Researcher: The target is a CdiI immunity protein domain-containing protein from Bacillaceae.

Target sequence: MLSSNKLEEPVFQFLAGTFHQDIDSPEEALQELLTEESKEYLEFAIIFLTDFIESEYSDIEKNEYIQSCADGVYFPATGLEPLQWLYQVIEQIKDAVKTK

Starting minibinder: MRLELTPRERRRVRKMGLYAAFLVRFLERLKRGEEISPYEVEFARFAAEYVIRMAMKLVERLRRQQ

Predicted structure:
Amino acid sequence: MLSSNKLEEPVFQFLAGTFHQDIDSPEEALQELLTEESKEYLEFAIIFLTDFIESEYSDIEKNEYIQSCADGVYFPATGLEPLQWLYQVIEQIKDAVKTK
Amino acid sequence: MRLELTPRERRRVRKMGLYAAFLVRFLERLKRGEEISPYEVEFARFAAEYVIRMAMKLVERLRRQQ
Repeated sequence: MLSSNKLEEPVFQFLAGTFHQDIDSPEEALQELLTEESKEYLEFAIIFLTDFIESEYSDIEKNEYIQSCADGVYFPATGLEPLQWLYQVIEQIKDAVKTK
Repeated sequence: MRLELTPRERRRVRKMGLYAAFLVRFLERLKRGEEISPYEVEFARFAAEYVIRMAMKLVERLRRQQ
């Protein structure tokens, strides 16, 4: 179970805080995050999200955790598995940090 | 006294709530002497900064209505 790993807490906070059930869309939620959070926080998020993706948990465990946290995202509509979607989120954060 | 929150402000309050809950749990774990990860230490710093910054904006709006 991922819930006992300290890495999961910042991942939970990032996903649940950004992609909650009251968002208009995942795309708009991400843009709001990129606008309101500092460059320093976004750089930290790149680190802990990347460490989560590269962790020794299985893809199934990672997919289930991402889906449980980002409960405002309907993943079938994205055409992506949750893990693939998170890879794209990380790349968008990296791109935004370059221009801050 | 009553303050109408914008949609953006409502989302900020929601995020502040999540960060505040994390900070309470974090502080309780410190008090109990539990092991804390470097990720949790760094996240606690950013969570506290966000809560203070955004709460102060709302508090100042309320103060100015007096």

Modeller: All structures and outcomes here are predicted rather than measured, so real binding may differ.

Researcher: What does Arg14→Thr + Glu40→Trp + Arg45→Lys + Tyr50→Arg do to the binder?

Modeller: It is expected to be a much weaker binder than the start, which remains the reference. Originally, binder Arg14 and Arg45 form salt bridges with target Asp22 and Glu40, respectively. The variant cannot be placed reliably, so its contacts offer no explanation.

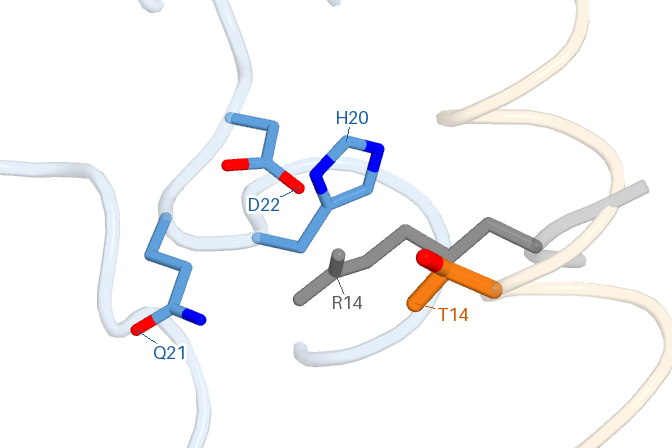
Arg14→Thr near target His20 and Asp22, with the old side chain gray, the new orange and target residues blue. Dashes in these pictures mark polar contacts in a single prediction; the text counts only contacts that most of the models share.

Researcher: And Lys15→Tyr + Tyr19→Arg + Arg25→Lys + Tyr50→Ile?

Modeller: A far weaker binder is expected. Removing binder Lys15's salt bridge to target Glu37 may contribute, but the new binding arrangement is uncertain.

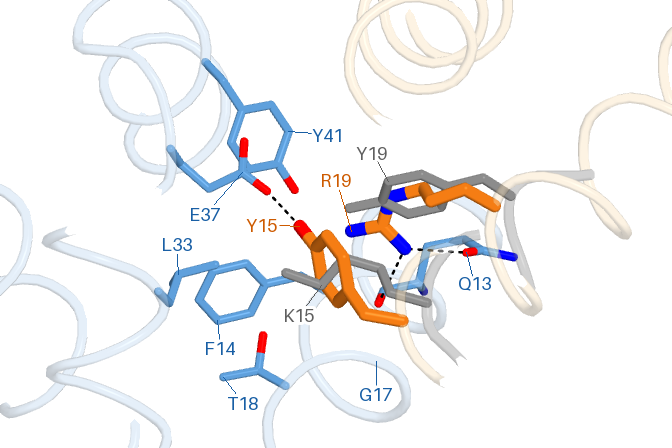
Lys15→Tyr + Tyr19→Arg near target Gln13, Glu37 and Tyr41.

Researcher: What about Leu18→His + Arg29→Ser?

Modeller: This is expected to be a weaker binder. The histidine rests against target Ala16 and Gly17, which leucine only grazes, and serine removes a positive charge near target Lys6. Both look helpful, so the contacts don't explain the result.

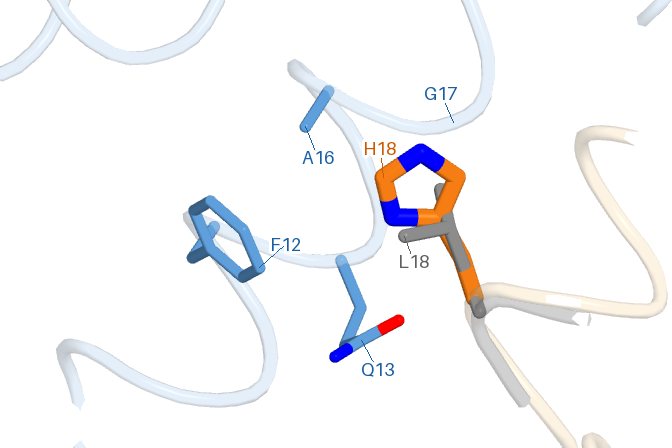
Leu18→His beside target Ala16 and Gly17.

Researcher: How does Arg25→Leu + Tyr39→Thr fare?

Modeller: It is expected to be a stronger binder and becomes the reference. On the first helix, Leu25 trades a salt bridge with target Glu9 for packing against target Leu7 and Glu8. On the second, Thr39 keeps only target Phe44 from tyrosine's contacts, giving up a hydrogen bond to target Asp51. The smaller side chains may let the binder settle differently, as its Leu18 backbone now bonds to target Gln13.

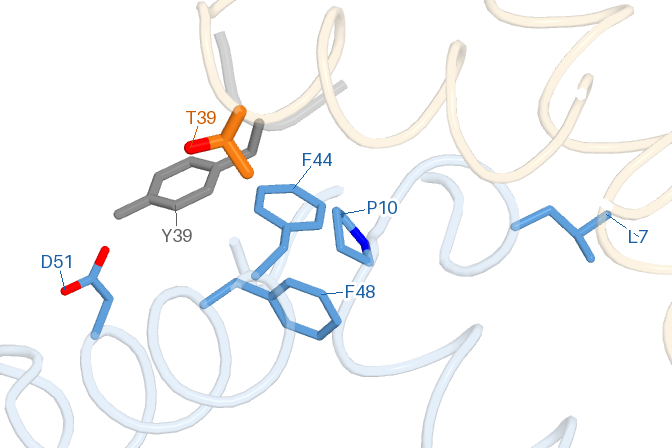
Tyr39→Thr near target Leu7, Phe44 and Asp51.

Researcher: What follows from Arg14→Phe + Ala20→Ser + Ala21→Gln + Glu40→Gln?

Modeller: A stronger binder is expected, and all four mutations carry forward. Binder Phe14 loses the salt bridge to target Asp22 but still lies against target His20, a plausible partner for an aromatic ring. The other mutated positions barely change their contacts, while binder Arg29 gains a salt bridge to target Glu8. Neutralizing binder Glu40 near that acid may also help.

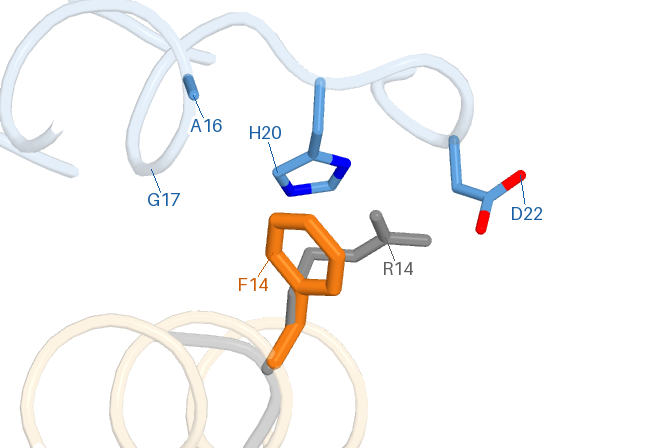
Arg14→Phe beside target His20 and Asp22.

Researcher: And Arg12→Gly + Leu25→Glu?

Modeller: That variant is expected to be a much weaker binder. Glycine loses the salt bridge to target Glu36 and may loosen the helix. Binder Glu25 puts a negative charge beside target Glu8, probably repelling it.

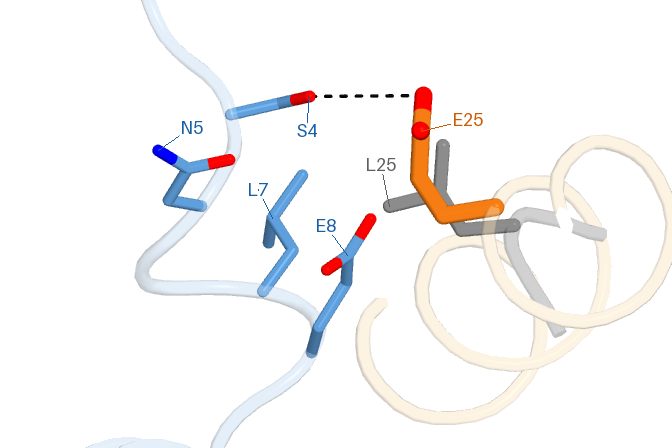
Leu25→Glu near target Leu7 and Glu8.

Researcher: What about Arg8→Ile + Tyr19→Gln + Ile36→Val?

Modeller: Expected to be a stronger binder, this becomes the reference. Binder Ile8 leans on target Glu32, replacing salt bridges to target Glu32 and Glu36. Position 19 exchanges a hydrogen bond to target Glu37 for one from its backbone to target Gln13, while Val36, in the binder's loop, makes no lasting contact. Binder Arg11 and Thr39 gain packing on target Ile23 and Pro10, respectively, suggesting a closer overall fit.

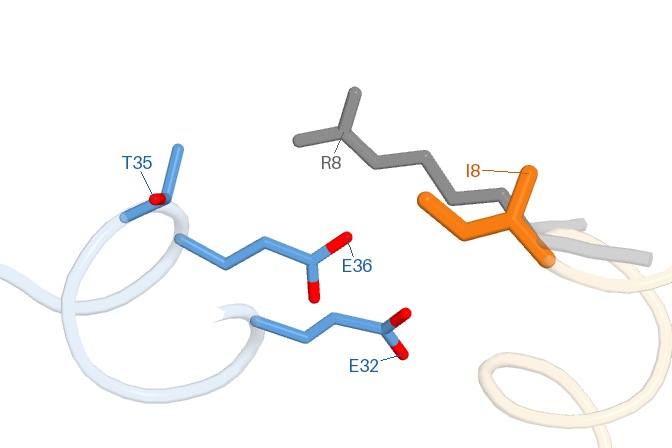
Arg8→Ile beside target Glu32 and Glu36.

Researcher: How does Ile8→Arg + Glu42→Arg compare?

Modeller: It is expected to be about as strong a binder, so the reference stays. Binder Arg8 recovers its salt bridges, and position 42 touches target Phe44 with either charge. Those bridges may add little, unless the mutations offset each other.

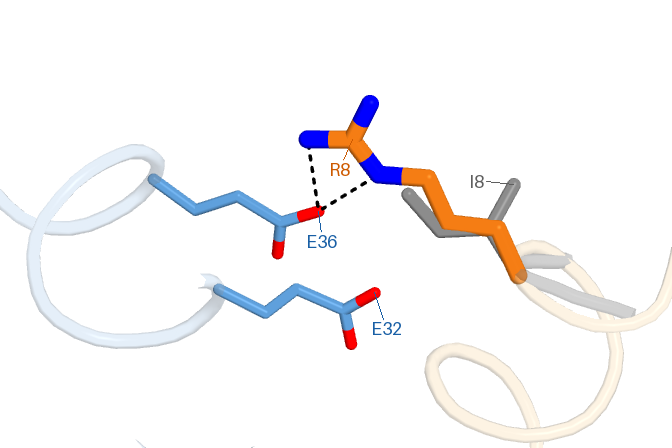
Ile8→Arg beside target Glu32 and Glu36.

Researcher: And Phe22→Arg + Gln40→Lys + Phe43→Lys?

Modeller: The expectation is a far weaker binder, with no dependable placement. In the reference, binder Phe43 sits among target Pro10, Gln13, Tyr41, Phe44 and Phe48. That largely nonpolar patch probably accommodates a charge poorly.

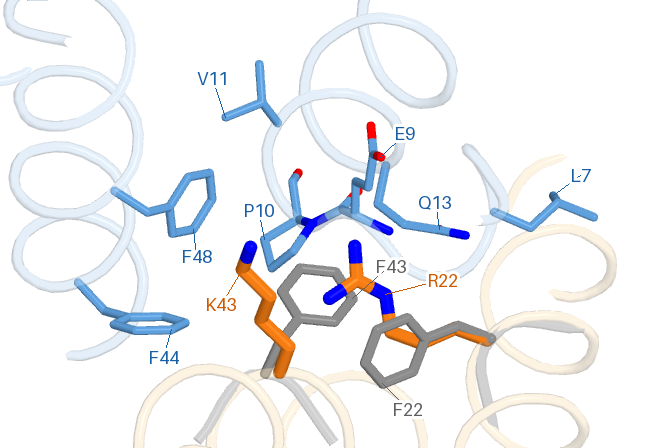
Phe43→Lys + Phe22→Arg laid onto the reference pose, near target Pro10, Gln13 and Phe44.

Researcher: What does Arg11→Leu + Phe22→His do?

Modeller: It is expected to make a much weaker binder. Leucine keeps the packing on target His20 and Ile23 but cannot form arginine's salt bridge with target Glu32. Histidine loses phenylalanine's contact with target Gln13. Either loss could matter.

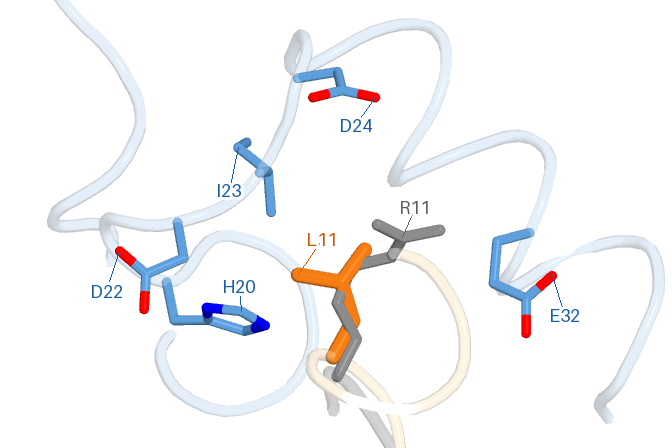
Arg11→Leu near target His20, Ile23 and Glu32.

Researcher: How about Leu25→Phe + Glu35→Gln + Phe43→Met + Tyr50→Arg?

Modeller: A much weaker binder is expected here too. Binder Met43 retains target Pro10 and Phe44 but loses target Gln13, Tyr41 and Phe48, suggesting that a flexible chain fills this patch less well than a ring. Binder Phe25 reaches target Asn5 and binder Arg50 pairs with target Glu37, apparently without compensating.

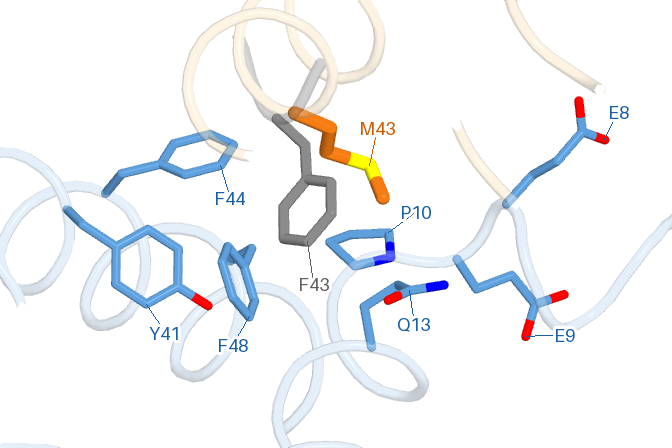
Phe43→Met among target Pro10, Tyr41, Phe44 and Phe48.

Researcher: And Leu25→Ser + Phe43→Tyr + Tyr50→Asn?

Modeller: This one is expected to be a weaker binder. Serine hydrogen-bonds to target Asn5 and Glu8, and the new tyrosine to target Gln13. However, the mutated positions lose their packing on target Leu7, Phe48 and Glu37, respectively. Polar bonds, which compete with water, may not repay that loss.

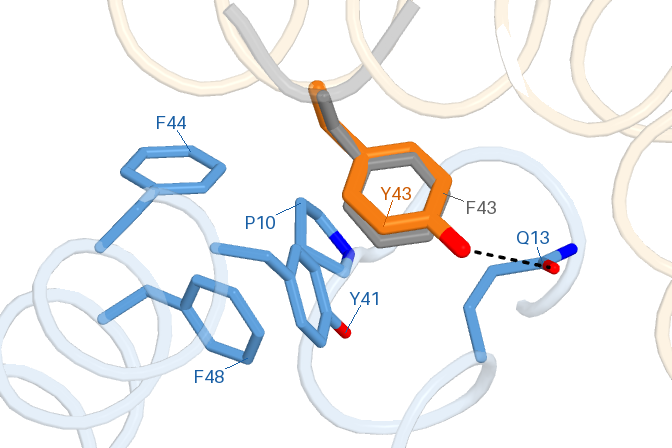
Phe43→Tyr near target Gln13, Phe44 and Phe48.

Researcher: What happens with Arg11→Leu + Phe22→Gln?

Modeller: The pair is expected to give a far weaker binder. Position 11 again loses its salt bridge to target Glu32, and binder Gln22 only brushes the surface that phenylalanine covers. Binder Arg12 picks up target Glu32, seemingly an inadequate substitute.

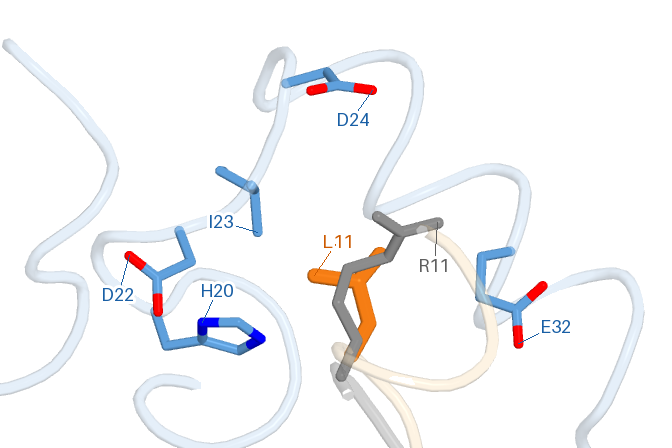
Arg11→Leu beside target His20, Ile23 and Glu32.

Researcher: And Arg12→Ala + Lys15→Tyr + Leu18→His + Arg29→Trp?

Modeller: It is expected to be a much weaker binder. Binder positions 12, 15 and 29 lose their salt bridges to target Glu36, Glu37 and Glu8, respectively. The tyrosine hydrogen-bonds to target Tyr41 and the histidine to target Gln13, but this acidic surface probably prefers the positive charges.

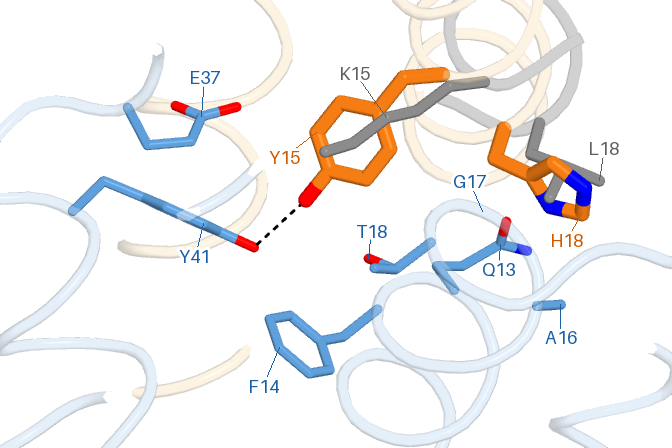
Lys15→Tyr + Leu18→His near target Gln13, Gly17, Glu37 and Tyr41.

Researcher: What about Arg11→Glu + Phe22→Gln?

Modeller: A far weaker binder is the expectation. Binder Glu11 faces target Glu32, likely turning attraction into repulsion, and no longer touches target Ile23. Binder Gln22 keeps contact with target Gln13 but loses target Glu8.

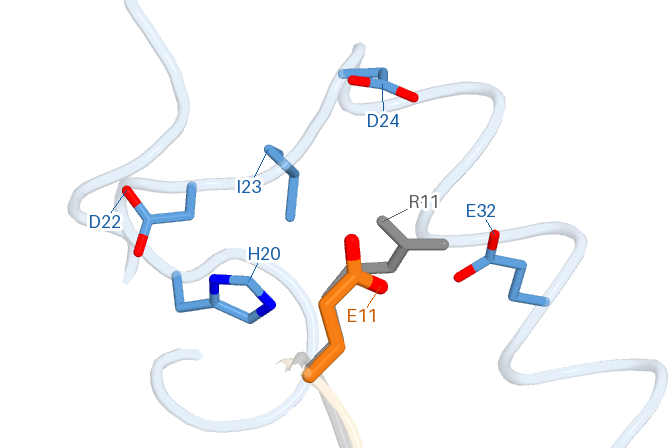
Arg11→Glu near target His20, Ile23 and Glu32.

Researcher: How does Arg12→Met + Phe22→Glu + Phe43→Asp fare?

Modeller: It is expected to be a much weaker binder, and its position on the target is unresolved. Plausibly, replacing well-packed rings with acids near target Glu8 is costly, as is removing the arginine paired with target Glu36.

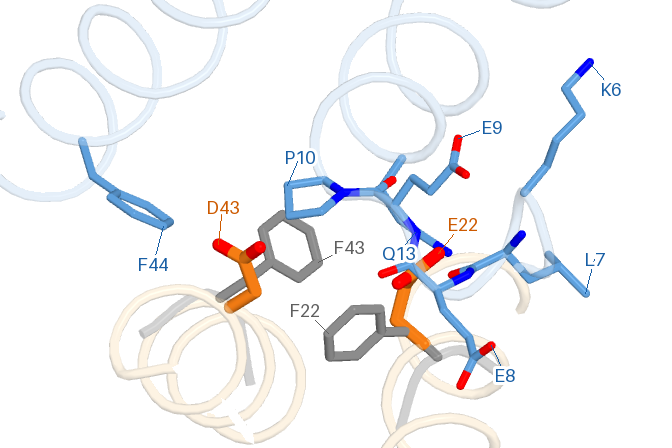
Phe43→Asp + Phe22→Glu laid onto the reference pose, near target Glu8, Pro10 and Phe44.

Researcher: And Phe22→Tyr + Phe46→Gln?

Modeller: A weaker binder is expected. Tyrosine preserves the contacts with target Glu8 and Gln13, whereas glutamine keeps target Tyr41 but loses target Glu40 and Phe44. That points toward binder position 46, though neither mutation is isolated.

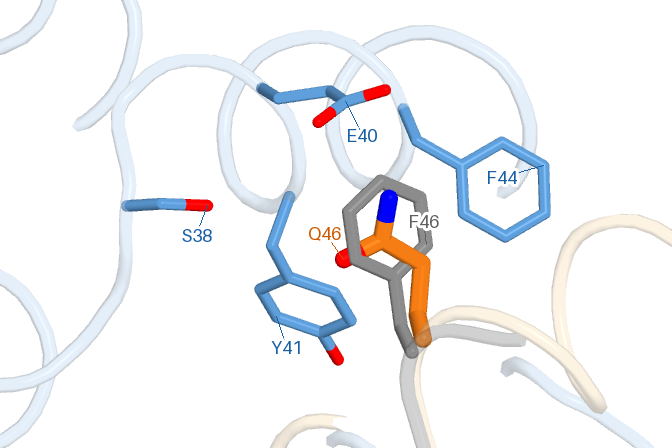
Phe46→Gln beside target Glu40, Tyr41 and Phe44.

Researcher: What does Phe14→Leu + Phe43→Arg + Phe46→Leu + Met54→Gln do?

Modeller: This is expected to be a far weaker binder. No trustworthy arrangement emerges, but removing the rings that cover target His20, Tyr41 and Phe44 is a possible cause.

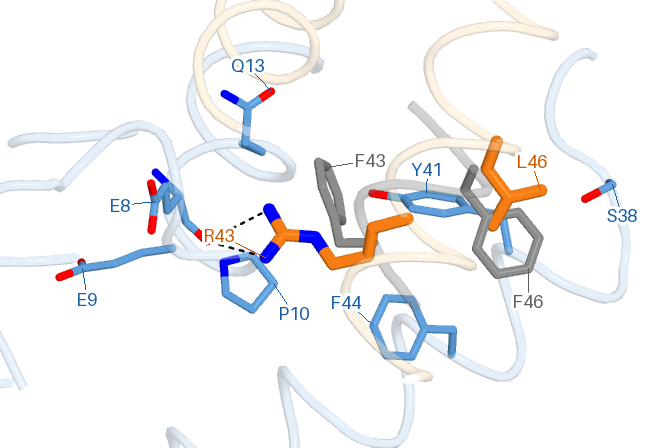
Phe43→Arg + Phe46→Leu near target Pro10, Tyr41 and Phe44.

Researcher: Which design comes out best overall?

Modeller: The reference carrying Arg8→Ile + Arg14→Phe + Tyr19→Gln + Ala20→Ser + Ala21→Gln + Arg25→Leu + Ile36→Val + Tyr39→Thr + Glu40→Gln. It is expected to be a much stronger binder than the start, with a confidently predicted interface.

Final sequence: MRLELTPIERRRVFKMGLQSQFLVLFLERLKRGEEVSPTQVEFARFAAEYVIRMAMKLVERLRRQQ

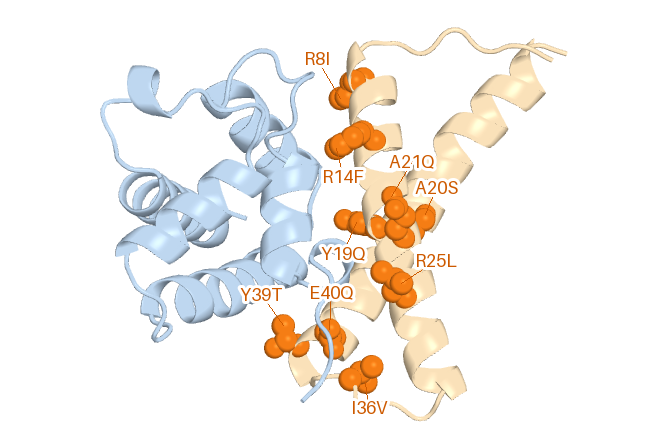
The final complex, with the target pale blue, the binder pale orange and side chains that differ from the start as orange spheres.

Researcher: What does this target want from a binder?

Modeller: The predictions favor an aromatic center flanked by positive charges, although grouped mutations make each position's role an inference. Binder Phe43 and Phe46 cover the patch around target Tyr41 and Phe44, while binder Phe22 lies against target Glu8 and Gln13. Around them, binder Arg11, Arg12, Lys15 and Arg29 pair with target Glu32, Glu36, Glu37 and Glu8, respectively.

Not every salt bridge seems necessary. The favored binder has nonpolar Ile8, Phe14 and Leu25 in place of arginines, along with a compact Thr39. The predictions argue against putting charges or smaller side chains in place of the central rings, setting acids beside target Glu8 or Glu32, and sacrificing packing for extra hydrogen bonds.